Antibody Fv design against a bacterial Hfq-related protein

A tryptophan on a beta strand is the landmark of this site on a bacterial Hfq-related domain-containing protein. Isoleucines lie beside it, and a neighbouring helix and loop supply lysines. All structures and outcomes here come from computational prediction, so real binding may differ.

Target sequence: MNDLKGPSLSEIKQFIKDKIWVDFHTVNDKVFKGQIIWFDDSAFHINLENGQAITILRIAIVYYGKSQS

Starting antibody: VH: QVQLVQSGAEVKKPGSSVKVSCKASGGSLRRSVVSWVRQAPGQGLEWMGGIIVIYDIANYAQKFQGRVTITADESTSTAYMELSSLRSEDTAVYYCARESLFALFSSNPSDDDLMIWGQGTTVTVSS VL: QSALTQPASVSASPGQSITISCTGTSSDVRRFLYISWYQQHPGKAPKLLIFDNSKRPSGVSHRFSGSKSGNTASLTISGLQAEDEADYYCSSFPYVTDYVFGTGTKVTVL

In silico complex, binder last:
Amino acid sequence: MNDLKGPSLSEIKQFIKDKIWVDFHTVNDKVFKGQIIWFDDSAFHINLENGQAITILRIAIVYYGKSQS
Amino acid sequence: QVQLVQSGAEVKKPGSSVKVSCKASGGSLRRSVVSWVRQAPGQGLEWMGGIIVIYDIANYAQKFQGRVTITADESTSTAYMELSSLRSEDTAVYYCARESLFALFSSNPSDDDLMIWGQGTTVTVSS
Amino acid sequence: QSALTQPASVSASPGQSITISCTGTSSDVRRFLYISWYQQHPGKAPKLLIFDNSKRPSGVSHRFSGSKSGNTASLTISGLQAEDEADYYCSSFPYVTDYVFGTGTKVTVL
Repeated sequence: MNDLKGPSLSEIKQFIKDKIWVDFHTVNDKVFKGQIIWFDDSAFHINLENGQAITILRIAIVYYGKSQS
Repeated sequence: QVQLVQSGAEVKKPGSSVKVSCKASGGSLRRSVVSWVRQAPGQGLEWMGGIIVIYDIANYAQKFQGRVTITADESTSTAYMELSSLRSEDTAVYYCARESLFALFSSNPSDDDLMIWGQGTTVTVSS
Repeated sequence: QSALTQPASVSASPGQSITISCTGTSSDVRRFLYISWYQQHPGKAPKLLIFDNSKRPSGVSHRFSGSKSGNTASLTISGLQAEDEADYYCSSFPYVTDYVFGTGTKVTVL
């Protein structure tokens, strides 16, 4: 179980704690910018800039990272 | 039906600390966000901080940063708030409140997902 | 920390309707998307009346209704009764563990 608590989980938790804006780059080149509310093994639940909350499936994400602006 | 039961009233001297407990019965706190809110006599509700239990992430209002510590023990379904360096203006009723993490911003939460409050704990700080 | 602005007090006679306003004081529009309302009788813990701007938990009277337009949320109490005399708070939570309460409104039934 502890081998599933690697650096990526720590990074996601820090994003939540610090209310970091994250860009999620999806398989069809669509980018979602949001703050992570919760996550599990399958998905991220995020709050978008317009206040809407959506759930993005991990299998649809190519990469994600802290927003530049 | 989940209920929150808080520890009993406390009388404290300035400069000391207080630790208030908040125990959930009829359910677990693991999937919960637990907030601590205080209310000084004749005043409104003031959010102090909260904890996302499953992630062990606590955040605090800036006013309390450095003096407040919020923790949870999943095995006992109990959250704690400790306030240090007490002053007379910390005299208040301290509430814990809990809601479901995974139902936040959900379109159709169940009644069990909604915010519920403990009975409150009176902390009196006097010399 | 920011507070949502509410009138300090509102009073009306039994049977009348009242409306309590709740206005955001921050430029962060997201903080005002999901408004809850709480009722607090003297010496008691707050009780959830309205969540998600207008939804009622089971067991809350239909005399309580919530609405939101722009940066102003409203709680309406119709058919005012003596037991409605209490303090009322709005709140918003734009992010997990980041709650903002309104300044509170004392409702007096004349």

Numbering runs sequentially along each chain. At the start, heavy-chain CDR-H2 lies against the target helix bearing Lys13, Ile16 and Lys17, while CDR-H3 covers target Ile37 and Trp38. The light chain reaches target Lys19, Gln35 and the region around Gly51. Each design is built on the baseline, the best design so far, and compared with it.

1. Heavy-chain p.Leu104Asp with light-chain p.Asp98Ser is predicted to destabilize the complex severely. In the baseline, CDR-H3 Leu104 rests on target Ile37 and CDR-L3 Asp98 forms a salt bridge with target Lys19. The variant cannot be placed reliably. A charge beside isoleucine and a lost ion pair could each contribute.

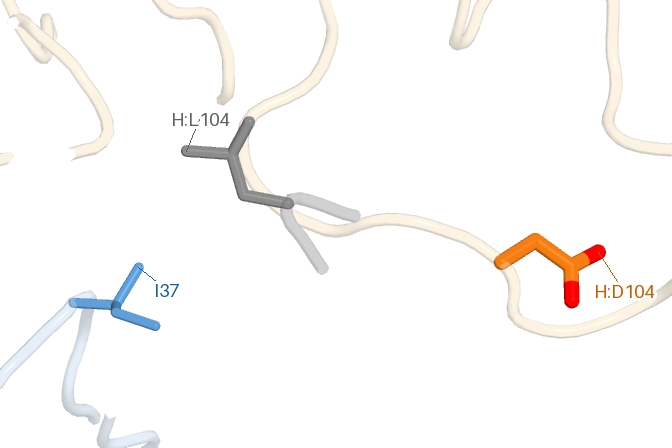
Heavy-chain p.Leu104Asp near target Ile37, overlaid on the earlier pose, with the old side chain gray, the new one orange and target residues blue. Here and below, any dashes link polar atoms that lie close in one sampled model; the description keeps to bonds found in a majority of the models.

2. Heavy-chain p.Tyr55Asp comes out far behind in the prediction. This CDR-H2 tyrosine nestles among target Lys13, Ile16, Trp38 and Phe39 and hydrogen-bonds to the Phe39 backbone. With aspartate, no dependable binding mode emerges, probably because a short, charged side chain cannot fill this largely hydrophobic pocket.

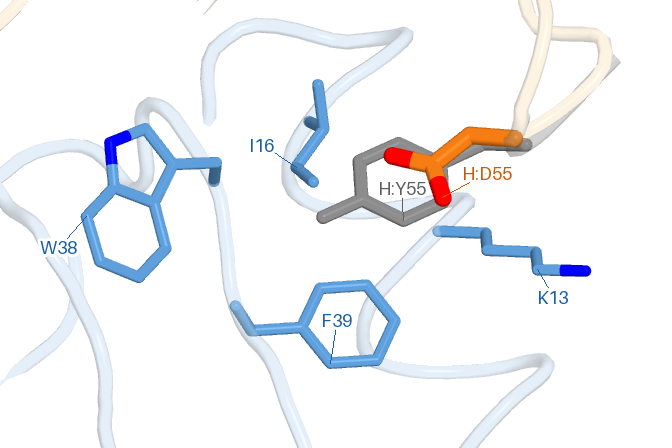
Heavy-chain p.Tyr55Asp overlaid on the earlier pose, with target Lys13, Ile16, Trp38 and Phe39.

3. Together, light-chain p.Arg30Ala and p.Tyr34Arg, both in CDR-L1, are predicted to stabilize the complex. Ala30 gives up arginine's contacts with target Trp21, Gln35 and Gly51, and heavy-chain Leu104 loses its backbone hydrogen bond to target His45. However, where Tyr34 only grazed the target, Arg34 hydrogen-bonds to target Asn47 and the Gly51 backbone, which plausibly outweighs those losses. Both mutations enter the baseline.

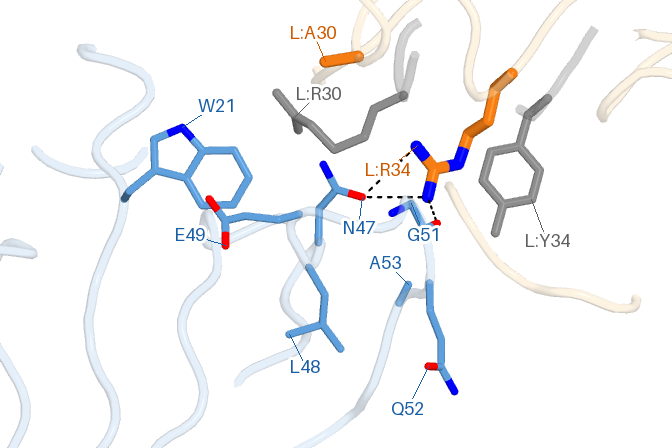
Light-chain p.Arg30Ala and p.Tyr34Arg, with target residues including Trp21, Asn47 and Gly51.

4. Reverting with light-chain p.Ala30Arg leaves predicted stability about level. Arg30 again lies against target Trp21 and Gly51 and hydrogen-bonds to Gln35, without evident benefit. This points to Arg34 as the source of the previous gain. The baseline keeps Ala30.

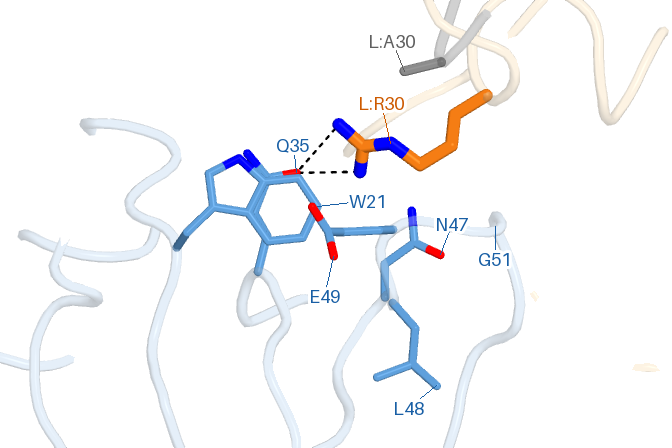
Light-chain p.Ala30Arg, with target residues including Trp21, Gln35 and Gly51.

5. The prediction puts heavy-chain p.Tyr55Phe with light-chain p.Thr97Val behind. Phe55 keeps the ring contacts but lacks the hydroxyl that bonded to the target Phe39 backbone. In CDR-L3, Val97 loses threonine's marginal contact with target Lys19, and heavy-chain Asn59 stops hydrogen-bonding to target Lys17. The missing hydroxyl is a likely cause, though it is not tested alone.

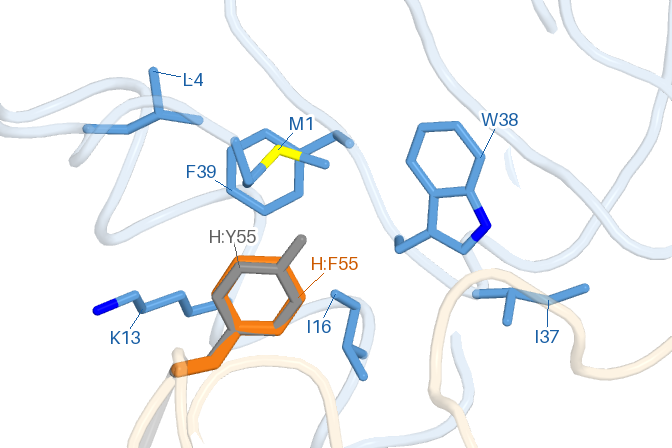
Heavy-chain p.Tyr55Phe, with target residues including Lys13, Ile16, Trp38 and Phe39.

6. Combining heavy-chain p.Tyr55Gly and light-chain p.Tyr95His is predicted to destabilize the complex greatly. Glycine removes the side chain that fills the pocket by target Phe39. Histidine replaces a CDR-L3 tyrosine that touched target Ile16, Lys19, Gln35 and Ile36 and bonded to the Ile36 backbone. The variant's placement is uncertain, and the two effects cannot be separated.

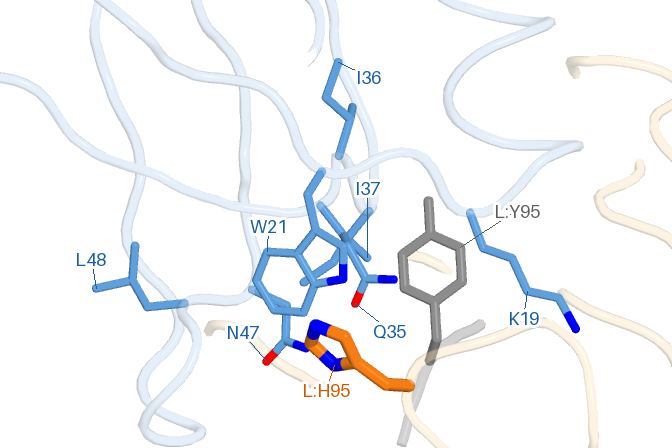
Light-chain p.Tyr95His overlaid on the earlier pose, with target residues including Lys19, Gln35 and Ile36.

7. Heavy-chain p.Phe102Leu comes out even in the prediction. Leucine still leans on target Trp38, although this CDR-H3 position loses its backbone hydrogen bond to that residue. Hydrophobic contact seems sufficient here, with or without a ring. Phe102 stays.

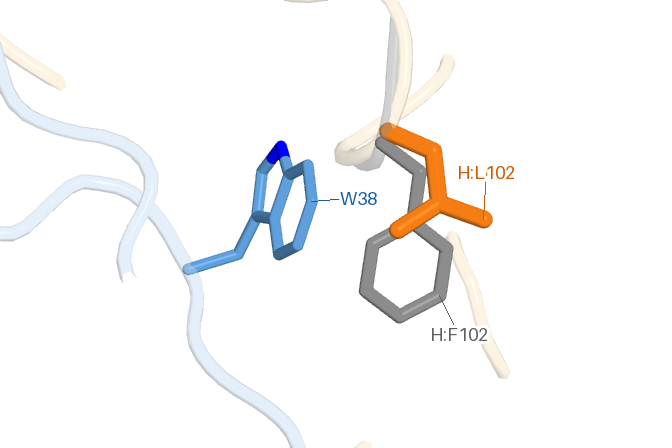
Heavy-chain p.Phe102Leu beside target Trp38.

8. With heavy-chain p.Pro109Leu, predicted stability is essentially unchanged. Neither residue holds a lasting contact with the target from this part of CDR-H3, so the extra hydrophobic bulk apparently has nothing to meet. Pro109 stays.

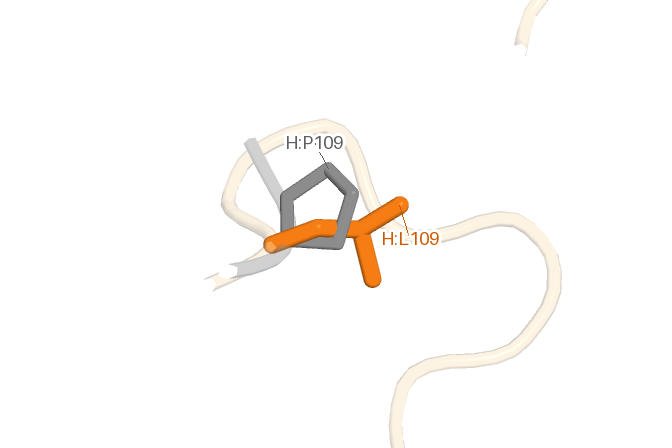
Heavy-chain p.Pro109Leu, with no target residue close enough to draw.

9. Light-chain p.Ala30Arg with p.Val96Pro comes out ahead in the prediction. Arg30 returns to target Trp21, and CDR-L3 Pro96 settles onto target Ile37, which valine only brushed. Heavy-chain Leu104 regains its bond to target His45, and light-chain Tyr95 bonds to the target Ile16 backbone. Since Arg30 alone was neutral in design 4, proline probably drives the gain, perhaps by stiffening the loop in a suitable shape. Both mutations join the baseline.

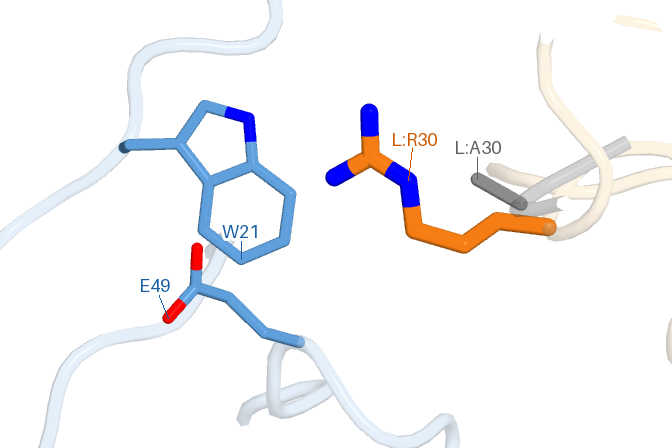
Light-chain p.Ala30Arg beside target Trp21 and Glu49.

10. Light-chain p.Tyr95Leu is predicted to stabilize the complex. Leucine keeps contact with target Lys19 and Gln35 but gives up tyrosine's packing and hydrogen bonds at target Ile16 and Ile36. Heavy-chain Asn59 also loses a bond to target Lys17. Meanwhile, light-chain Val29 reaches target Asn50 and light-chain Arg30 reaches target Glu49. The smaller side chain may let the light chain sit better, though the contacts only partly explain the gain. Leu95 is carried forward.

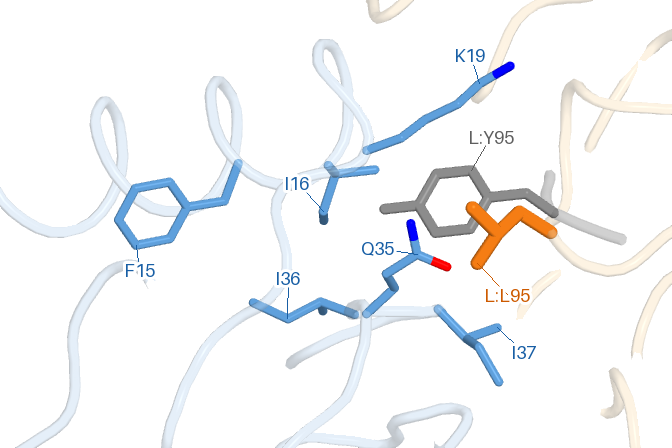
Light-chain p.Tyr95Leu, with target residues including Ile16, Lys19, Gln35 and Ile36.

11. Heavy-chain p.Glu99Val with p.Leu104Tyr, both in CDR-H3, makes little predicted difference. Position 99 stays clear of the target, and Tyr104 loses leucine's contacts with target Ile37 and His45. Heavy-chain Phe105 takes over the His45 bond and light-chain Thr97 bonds to target Lys19, possibly offsetting this and other lost packing. The baseline stands.

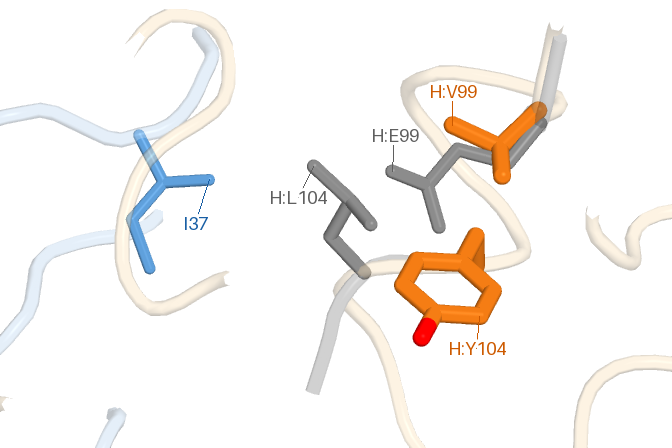
Heavy-chain p.Leu104Tyr and p.Glu99Val, with target Ile37.

12. A large predicted destabilization follows heavy-chain p.Tyr55Leu with light-chain p.Leu33Glu. Leu55 offers neither tyrosine's ring nor its hydroxyl to the pocket by target Phe39, while Glu33 puts a charge where CDR-L1 leucine lay against target Gly51. The variant has no trustworthy pose, and either mutation could be responsible.

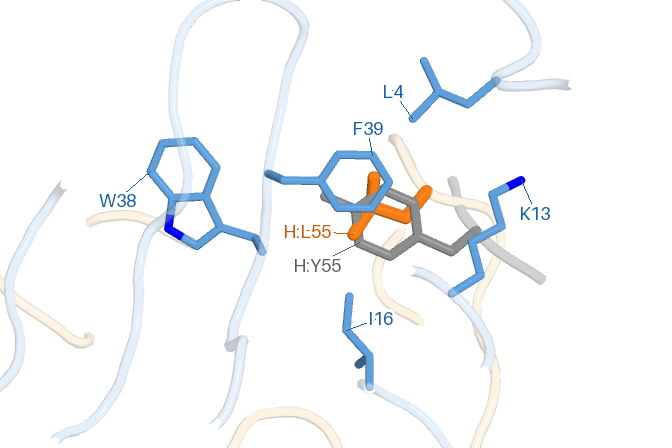
Heavy-chain p.Tyr55Leu, with target residues including Lys13, Ile16 and Phe39.

13. On its own, light-chain p.Asp98Gln comes out behind in the prediction. Glutamine still touches target Lys19 but cannot form aspartate's salt bridge, and light-chain Val29 and Arg30 lose contacts with target Asn50, Gln35 and Gly51. The negative charge appears to help hold the light chain in place.

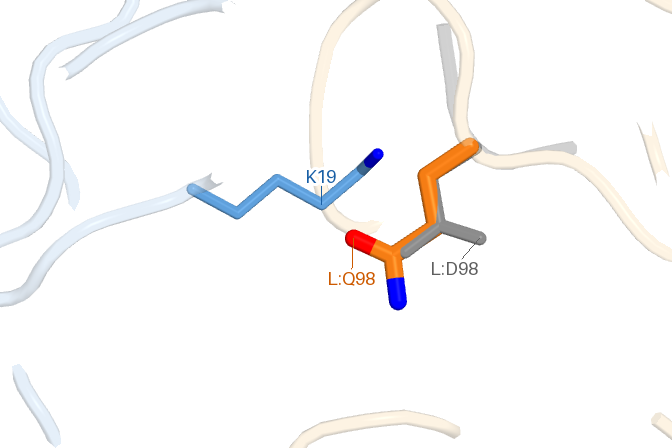
Light-chain p.Asp98Gln beside target Lys19.

14. Heavy-chain p.Asn108Asp with light-chain p.Arg31Lys is predicted to destabilize the complex. Neither position, in CDR-H3 and CDR-L1 respectively, engages the target consistently before or after. Light-chain Val29 and Arg30 lose contacts while heavy-chain Asn59 and Phe102 gain hydrogen bonds, so any effect is probably indirect.

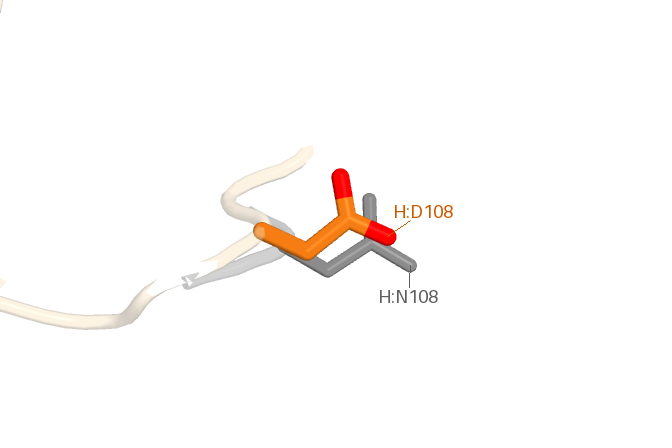
Heavy-chain p.Asn108Asp, with no target residue near enough to show.

15. Pairing heavy-chain p.Leu104Tyr with light-chain p.Arg31Lys leaves the design behind in the prediction. Tyr104 loses leucine's hold on target Ile37 and His45, and this time no new bonds compensate. Lys31, like arginine, makes no stable contact, yet neighbouring Val29 and Arg30 again loosen, as does heavy-chain Phe105. Neither mutation can be singled out.

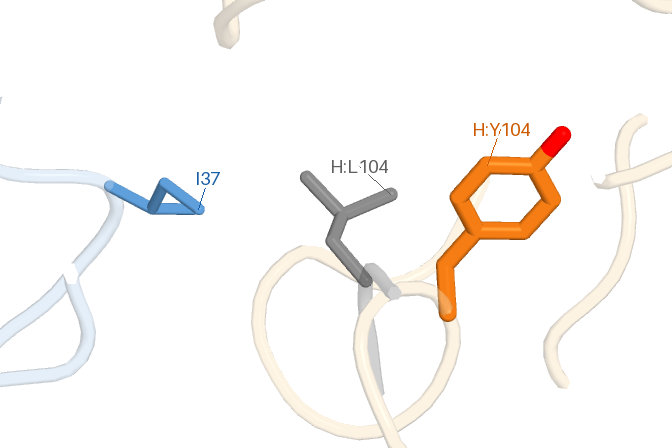
Heavy-chain p.Leu104Tyr near target Ile37.

16. Heavy-chain p.Leu104Tyr with p.Asn108Asp is predicted to destabilize the complex. Here Tyr104 keeps both the packing against target Ile37 and the backbone bond to target His45, and position 108 remains away from the target. The contacts do not explain the decline.

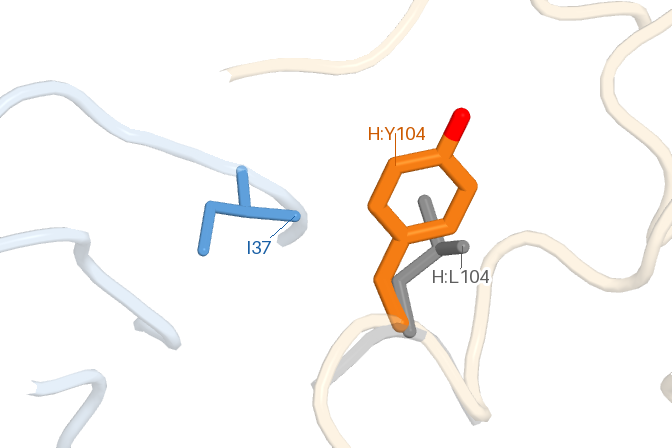
Heavy-chain p.Leu104Tyr beside target Ile37.

Design 10 is the best overall and comes out far ahead of the start, with a confidently predicted interface. It carries light-chain p.Tyr34Arg, p.Tyr95Leu and p.Val96Pro, with light-chain Arg30 restored and the heavy chain unchanged.

Final antibody: VH: QVQLVQSGAEVKKPGSSVKVSCKASGGSLRRSVVSWVRQAPGQGLEWMGGIIVIYDIANYAQKFQGRVTITADESTSTAYMELSSLRSEDTAVYYCARESLFALFSSNPSDDDLMIWGQGTTVTVSS VL: QSALTQPASVSASPGQSITISCTGTSSDVRRFLRISWYQQHPGKAPKLLIFDNSKRPSGVSHRFSGSKSGNTASLTISGLQAEDEADYYCSSFPLPTDYVFGTGTKVTVL

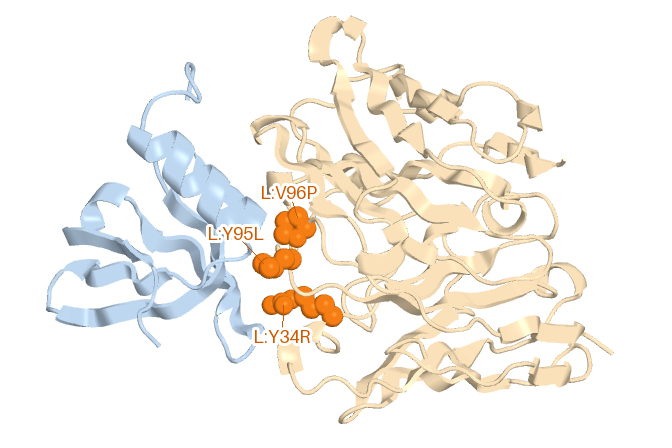
The final complex, with the target pale blue, the antibody pale orange and side chains that differ from the start as orange spheres.

The predictions favor a heavy chain that covers the target's hydrophobic surface. Heavy-chain position 55 suits tyrosine, with its ring against target Lys13, Ile16 and Phe39 and its hydroxyl within reach of the Phe39 backbone. Target Trp38 accepts phenylalanine or leucine at heavy-chain 102, while heavy-chain Leu104 and Phe105 cover target Ile37.

On the light chain, they favor arginine at 34 bonding to the target Gly51 backbone, leucine at 95 against target Lys19 and Gln35, proline at 96 on target Ile37, and aspartate at 98 paired with target Lys19. They argue against replacing heavy-chain Tyr55 or neutralizing light-chain Asp98. On evidence from paired mutations only, they also discourage acidic residues at heavy-chain 104 or 108 and light-chain 33, tyrosine at heavy-chain 104, and lysine at light-chain 31.